# Shaping a minibinder against endoribonuclease YbeY

The surface our binder covers on bacterial endoribonuclease YbeY is a stretch of β-sheet, with an exposed strand edge, neighbouring loops and parts of nearby helices.

Here is the target: MSNTCVINYSVPVSLNFDTELFVNYLCTSLTITNSFFEFTFVSVPAICDMHRVQLNDASETDIITFNLTEAPLSTLSGLIGDIYICPDIANHHARELNHSLDIEIQTLITHGILHILGYDDQNVADKKLMFAKQDHLVANYQ

And here is our 73-residue starting binder: MLVLESEGPFPLPPLWRDVLVRRYARARGISEEEVLRRDIRFIYRVEDNKLKVLRFEPGRPEPVEITIDVRVG

The predicted pose of the binder on its target:
């Protein structure tokens, strides 16, 4: 019945919101139970190194999501995820989009969890649905 | 002692190795330090958007196949 959230800092990040409370809000809103989500804030070189192994492409990315759920889904229970976020790249994107780092990090956290739920951003229609859900969840938290 | 072996040309970065250890630990309710001491062998490769893993454990005749979905961006 409970969800677990662990936050790891491989690099420092200064946020004006409680990350664990935000993840709890997401789980409540999405009716997620018995989940385990671990988030790790990492440097640009670290996330690029992870990207290189995946696709032999060391280009920058702001987030990498590992879906570790073992069982066939009841879709909303027993989810396990490891999510890696680069706050320096996120901060760059936040400035380009004219919103705070807080909003950008909340958006990335939501994005990672939605991927674990099976949302996809590979085609235009799926991306539109996923991003609409992201934007709604983040706006509603404010 | 836990062993990680690559079937592919690239070694697994430390953070990806941590993912495998963490996953095992969480699923069994044990510490990551305990996982490192167990005689577990992971044979892995990275294929497209997936980390494909065979996990061998003592006392089990067949390995467990694991596919971890990975999303970049």
């Amino acid at each position: 019945m409970s969800n677990t959230c662990v936050i790891n800092y491989s690099v420092p990040v200064s946020l004006n919101f409680d990350t664990e409370l935000f993840v709890n809000y997401l789980c409540t809103s999405l009716t997620i139970t018995n989940s385990f989500f671990e988030f790790t804030f990492v440097s640009v070189p670290a996330i690029c190194d992870m990207h290189r192994v995946q696709l032999n492409d060391a280009s920058e990315t702001d987030i990498i999501t590992f879906n570790l759920t073992e069982a066939p889904l009841s879709t909303l229970s027993g989810l396990i995820g490891d999510i890696y976020i680069c706050p320096d790249i996120a901060n760059h994107h936040a400035r380009e989009l004219n919103h705070s780092l807080d909003i950008e990090i909340q958006t990335l956290i939501t994005h990672g969890i939605l991927h674990i739920l099976g949302y996809d951003d590979q085609n235009v229609a799926d991306k539109k649905l996923m991003f609409a859900k992201q934007d709604h969840l983040v706006a509603n938290y404010q | 002692m836990l062993v990680l072996e690559s079937e592919g040309p690239f070694p697994l970065p430390p953070l990806w190795r941590d993912v495998l250890v963490r996953r095992y630990a969480r699923a069994r309710g044990i510490s990551e330090e305990e996982v490192l001491r167990r005689d577990i062998r992971f044979i892995y490769r990275v294929e497209d958007n997936k980390l494909k893993v065979l996990r061998f454990e003592p006392g089990r005749p067949e390995p467990v196949e694991i596919t971890i979905d990975v999303r970049v961006g």

All structures and outcomes here are computed, and none has been measured. Mutations are always in the binder, and each trial is compared with the baseline, the best design so far.

## Phe10→Gln, Pro13→Asn, Ile68→Glu

We begin with Phe10, which grazes target Arg52 and Asn56; Pro13, resting on target Val53; and Ile68, against target Phe66 and Leu68. The modelled interface deteriorates sharply, leaving no reliable pose. All three replacements are polar, and a charge beside that hydrophobic pair may be especially costly.

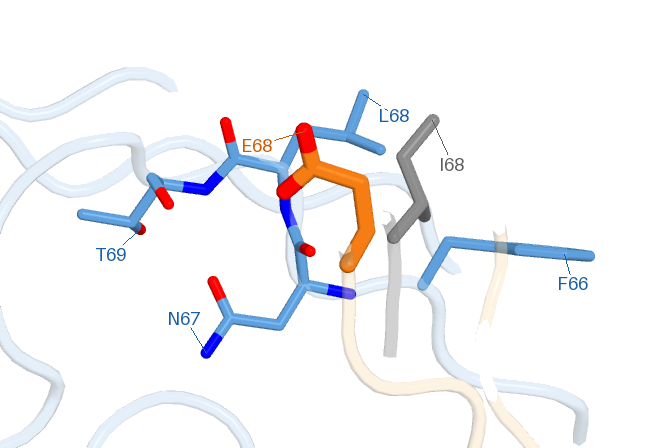
Ile68→Glu near target Phe66 and Leu68, with the old side chain gray, the new one orange and target residues blue. In every panel, a dashed line is a polar contact in that particular model; only those that persist from model to model count as bonds in the text.

## Asp69→Arg, Val72→Lys

Asp69 hydrogen-bonds backbone to backbone with target Asn67, while Val72 nestles among target His51, Thr61 and Ile64. The modelled interaction gets weaker, and the binder's placement becomes uncertain. A long, charged lysine plausibly fits poorly where a compact valine sits.

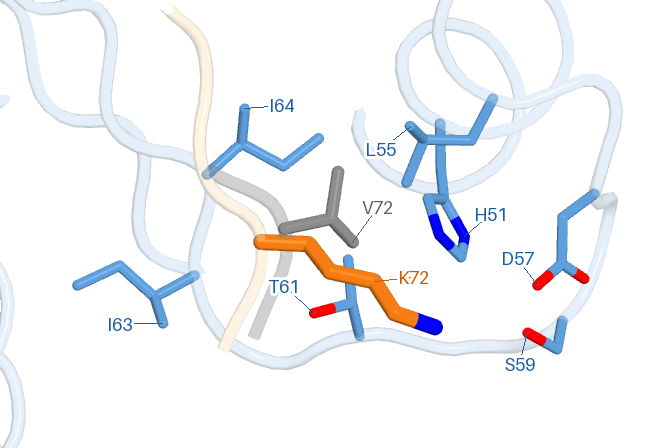
Val72→Lys among target His51, Thr61 and Ile64.

## Arg71→Leu, Gly73→Leu

Arg71 pairs its backbone with target Thr65 and leans on His115. The terminal Gly73 makes backbone hydrogen bonds to target Thr61, Ile63 and His111. With two leucines, the modelled interface deteriorates badly, and no convincing pose emerges. Perhaps the terminus has no room for a side chain.

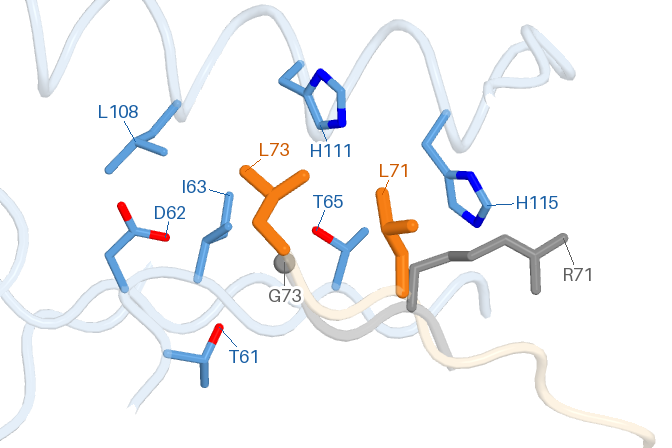
Gly73→Leu and Arg71→Leu, with target Thr61, Ile63, Thr65, His111 and His115.

## Asp48→Pro, Arg71→Glu

Asp48 has no steady partner, and Arg71 lies along target Thr65 and His115. The modelled interaction is essentially unchanged. Glu71 keeps both contacts despite the like charge of target Asp121 nearby, and Pro48 only brushes the target. Position 71 may therefore depend more on backbone than charge.

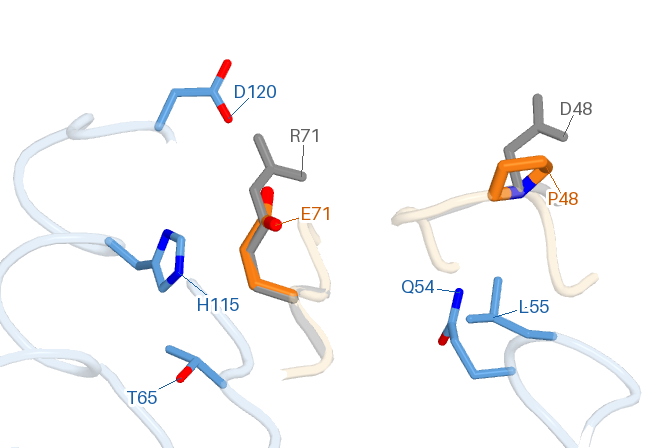
Arg71→Glu and Asp48→Pro, with target Gln54, Leu55, Thr65 and His115.

## Arg26→Tyr, Ile68→Leu, Gly73→Ala

Arg26 touches target Phe36 and forms a salt bridge with Glu38. Ile68 covers target Phe66 and Leu68, and Gly73 anchors the terminus. The result is a weaker modelled interaction, without a dependable pose. Even alanine might crowd the terminus, but the lost salt bridge could also be responsible.

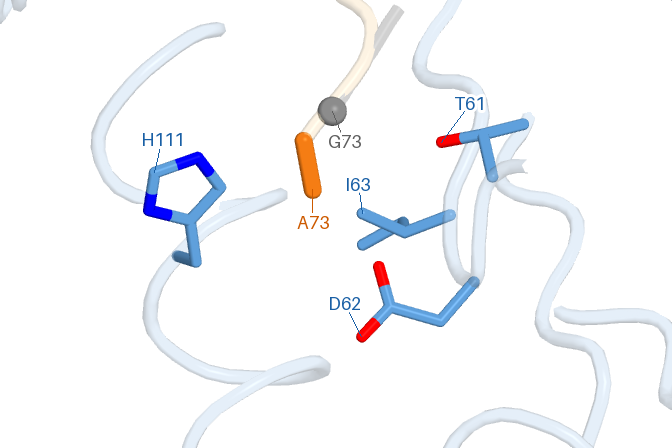
Gly73→Ala beside target Thr61, Asp62, Ile63 and His111.

## Asp48→Arg, Lys50→Asn, Arg71→Lys

Neither Asp48 nor Lys50 contacts the target consistently; Arg71 meets its Thr65 and His115. Here the modelled interface holds level. Lys71 preserves those contacts, while Arg48 and Asn50 merely skim target Leu55 and Gln54, probably too peripheral to matter.

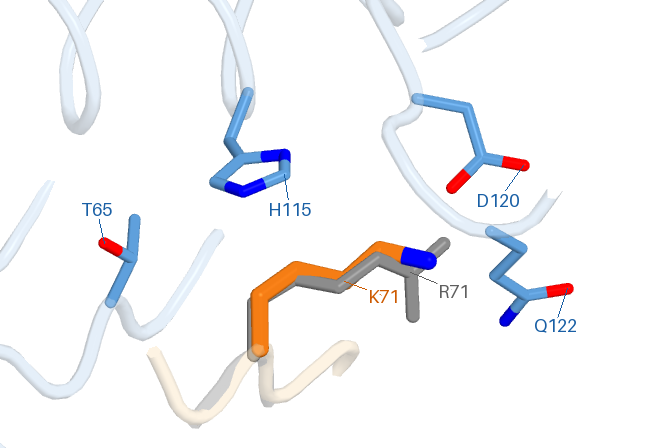
Arg71→Lys near target Thr65, His115 and Asp120.

## Phe10→Thr, Val19→Ile, Val46→Ile

Phe10 sits at the rim, Val19 touches target Phe66, Leu68 and Tyr84, and Val46 meets target Val53 and Gln54. We see little change in the modelled interaction. Thr10 has no steady contact, Ile19 loses Tyr84 and Ile46 scarcely reaches Val53. A new salt bridge from binder Arg28 to target Glu70 may compensate.

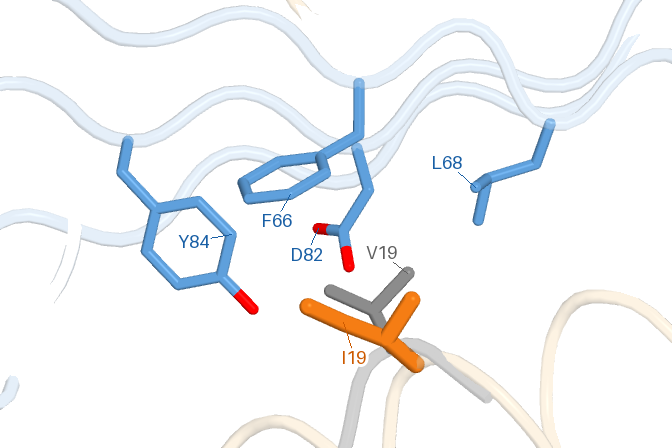
Val19→Ile with target Phe66, Leu68, Asp82 and Tyr84.

## Leu15→Gln, Arg22→Leu, Ile68→Phe

Leu15 lies on target Met50 and Tyr84. Arg22 forms salt bridges with target Glu38 and Asp82 and a hydrogen bond with Tyr84, while Ile68 covers target Phe66 and Leu68. The modelled interface deteriorates, and the pose is unresolved. Leaving the acidic pair without that arginine is one plausible cause.

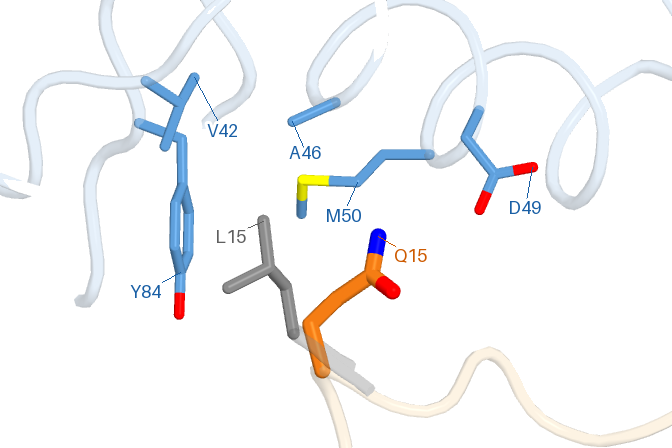
Leu15→Gln near target Met50 and Tyr84, with the variant laid onto the earlier design's pose.

## Arg23→Tyr, Asp69→Pro

Arg23 hydrogen-bonds to the backbone of target Leu68 and pairs with Glu70; Asp69 bonds to the backbone of target Asn67. The modelled interface improves, and both mutations enter the baseline.

Tyr23 trades the salt bridge for packing on target Leu68 and Ala71. Pro69 keeps the backbone bond and adds packing on Asn67, while binder Arg55 and Ile66 reach target Leu73 and Pro72. A ring may suit this largely nonpolar loop, and proline may stiffen the binder, but we cannot divide the credit.

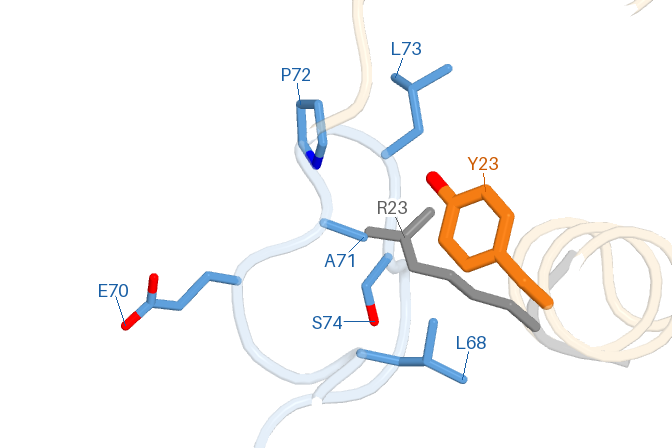
Arg23→Tyr beside target Leu68, Glu70, Ala71 and Pro72.

## Leu15→Ala, Tyr23→Leu

Leu15 now touches target Val42, Ala46, Met50 and Tyr84, and Tyr23 rests on target Leu68 and Ala71. With these smaller side chains, the modelled interaction gets weaker. Ala15 retains only Tyr84, Leu23 hardly reaches Leu68, and binder Arg55 leaves target Leu73. Lost packing is the likely explanation.

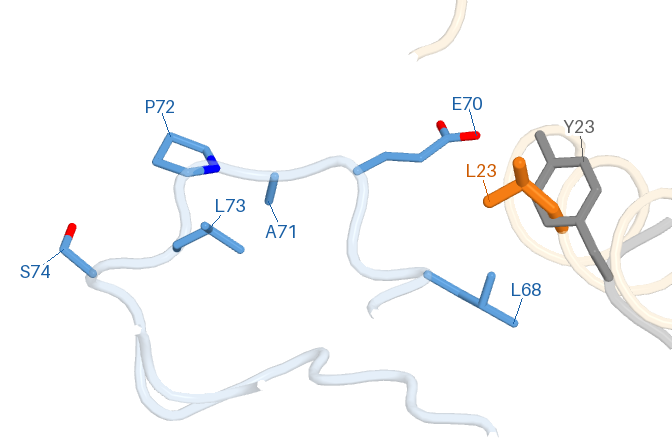
Tyr23→Leu beside target Leu68, Glu70 and Ala71.

## Leu15→Arg, Val19→Tyr, Tyr44→Phe

Leu15 occupies that same mostly nonpolar patch, Val19 sits on target Phe66, Leu68 and Tyr84, and Tyr44 has no steady partner. The modelled interaction gets much stronger, and all three mutations are carried forward.

The pose shifts. Arg15 forms salt bridges with target Glu38 and Asp82 and hydrogen bonds with Thr40 and Tyr84. Tyr19 hydrogen-bonds to the same acids while packing on target Phe36, Leu68 and Ile80. Binder Trp16 also bonds to Asp82, Arg22 releases Glu38, and Phe44 still has no steady contact. The gain probably comes from satisfying the acids while covering their hydrophobic surroundings, though no mutation is isolated.

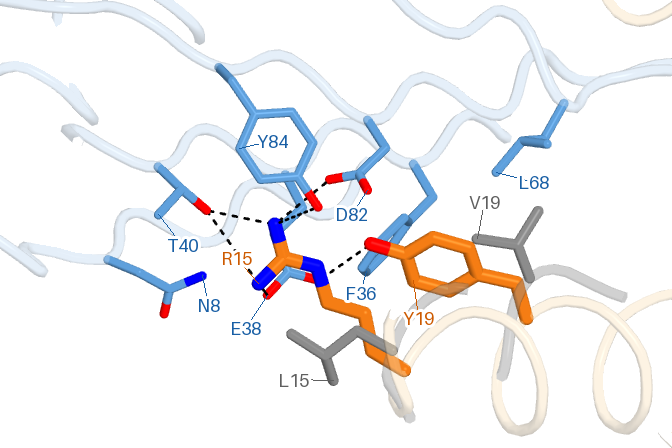
Val19→Tyr and Leu15→Arg around target Glu38, Asp82 and Tyr84, with the old binder laid onto the new pose.

## Arg15→Gln, Ala27→Arg

Arg15 engages both target acids, and Ala27 touches target Leu73. The modelled interface deteriorates markedly. In another shifted pose, Gln15 holds only target Tyr84, and several hydrophobic contacts disappear. Binder Arg27 pairs with target Glu70 and Arg22 regains Glu38, but these salt bridges apparently cannot replace what is lost.

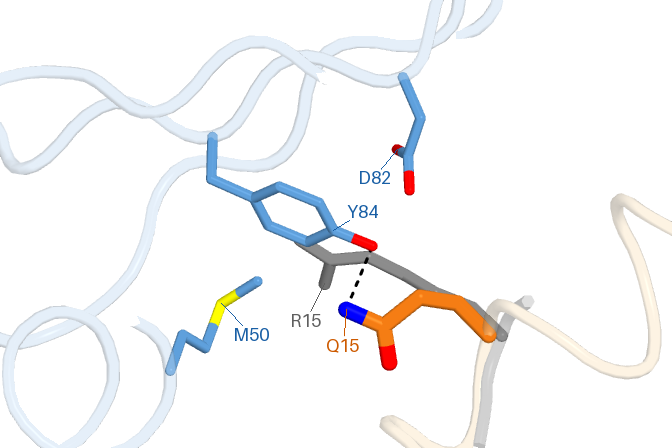
Arg15→Gln near target Asp82 and Tyr84, with the old binder laid onto the new pose.

## Tyr23→Trp, Arg28→Ala, Val53→Gly

In the baseline, Tyr23 packs against target Phe36, Pro72 and Ile80, Arg28 against target Leu73, and Val53 against target Ala71. The modelled interaction becomes far weaker. Trp23 lies on target Thr69 and Glu70 instead, Ala28 and Gly53 lose contact, and binder Leu20 leaves the loop. Tryptophan may be too bulky, and glycine could also loosen the binder's strand.

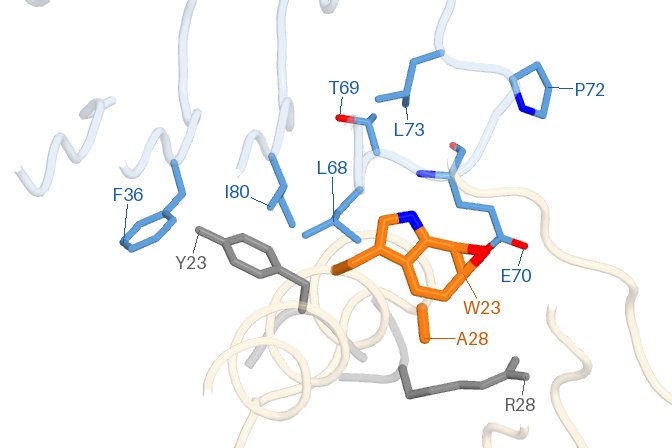
Tyr23→Trp and Arg28→Ala, with target Phe36, Thr69, Glu70, Pro72 and Leu73.

## Arg22→Trp, Tyr24→Phe

Arg22 now only grazes target Phe36, while Tyr24 lies on target Pro72 and Leu73. A large deterioration of the modelled interface follows. Trp22 reaches target Ile80, but Phe24 has no steady contact, and binder Arg15 loses target Asp82 and Tyr84. The larger residue may nudge the helix, though the contacts do not settle the cause.

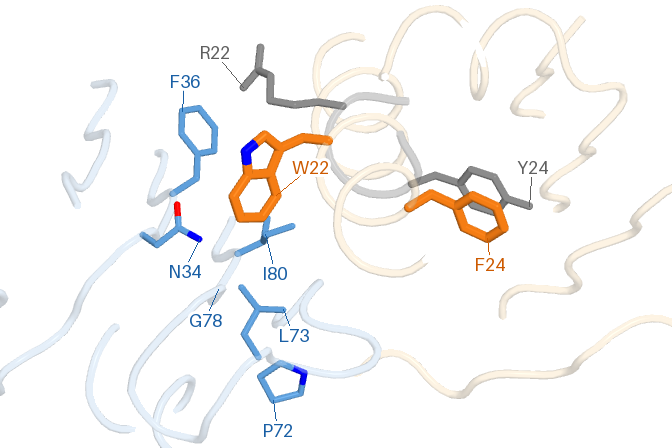
Arg22→Trp and Tyr24→Phe, with target Phe36, Pro72, Leu73 and Ile80.

## Arg15→Leu, Leu20→Pro, Val70→Thr

Arg15 binds the target's acidic pair, Leu20 touches target Ala71 and Pro72, and Val70 rests on target Phe66. The modelled interaction gets much weaker, with no trustworthy pose. Leucine cannot form salt bridges, proline tends to disrupt helices, and threonine adds polarity at a hydrophobic contact; any could contribute.

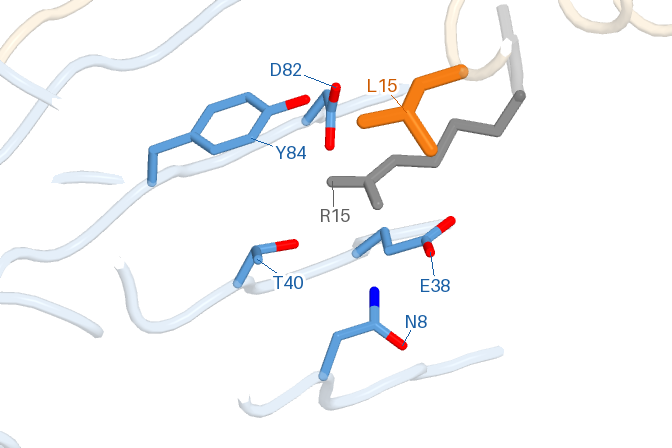
Arg15→Leu near target Glu38, Asp82 and Tyr84, with the variant laid onto the earlier design's pose.

## Arg22→Tyr, Pro69→Asn, Arg71→Tyr

Arg22 brushes target Phe36, and Pro69 sits against target Asn67. Arg71, along target Thr65 and His115, now also forms salt bridges with Asp120 and Asp121. The modelled interface deteriorates steeply.

The backbone bonds survive, but Asn69 loses the packing, Tyr71 lacks the salt bridges, and Tyr22 only skims target Met1. Binder Tyr19 also loses target Asp82. Since Glu71 was tolerated earlier, charge at that position may not be the whole explanation.

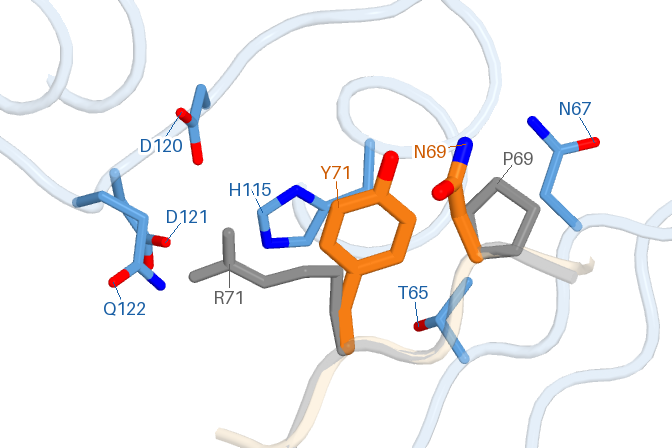
Arg71→Tyr and Pro69→Asn, with target Thr65, Asn67, His115, Asp120 and Asp121.

## The resulting design

The best design carries Leu15→Arg, Val19→Tyr, Arg23→Tyr, Tyr44→Phe and Asp69→Pro. Its modelled interface is confidently predicted and far better than the one we started with.

Its sequence is: MLVLESEGPFPLPPRWRDYLVRYYARARGISEEEVLRRDIRFIFRVEDNKLKVLRFEPGRPEPVEITIPVRVG

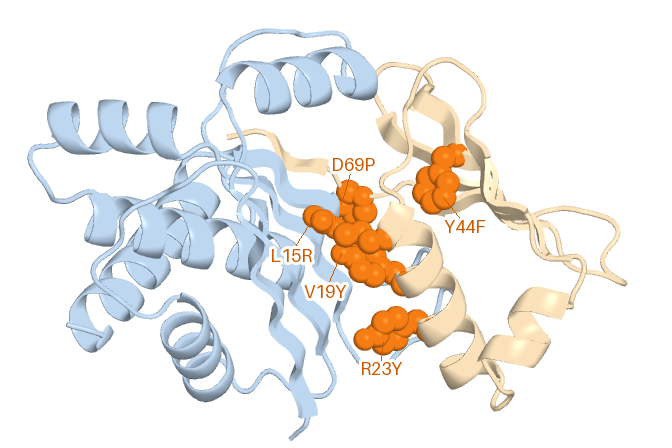
The whole final complex, with the target pale blue, the binder pale orange and side chains that differ from the start as orange spheres.

## What this target wants from a binder

The predictions favor a helix that meets target Glu38 and Asp82 with a long positive side chain, Arg15, and hydrogen-bonding aromatics, Trp16 and Tyr19. Further along, binder Leu20, Tyr23, Tyr24 and Ala27 offer nonpolar surfaces to the target's Ala71–Leu73 loop, with tyrosine the best-faring residue tried at 23.

They also favor a tail that pairs with the target's strand edge from Ile63 to Asn67: hydrophobic Ile68, rigid Pro69, compact Val70 and Val72, a long polar residue at 71, and a terminal glycine. Binder positions 48 and 50 look permissive.

Because mutations always came in groups, the cautions are tentative. The predictions argue against removing Arg15, aromatics at 22, charges at 68 or 72, hydrophobic residues at 71, proline within the helix and a side chain at 73.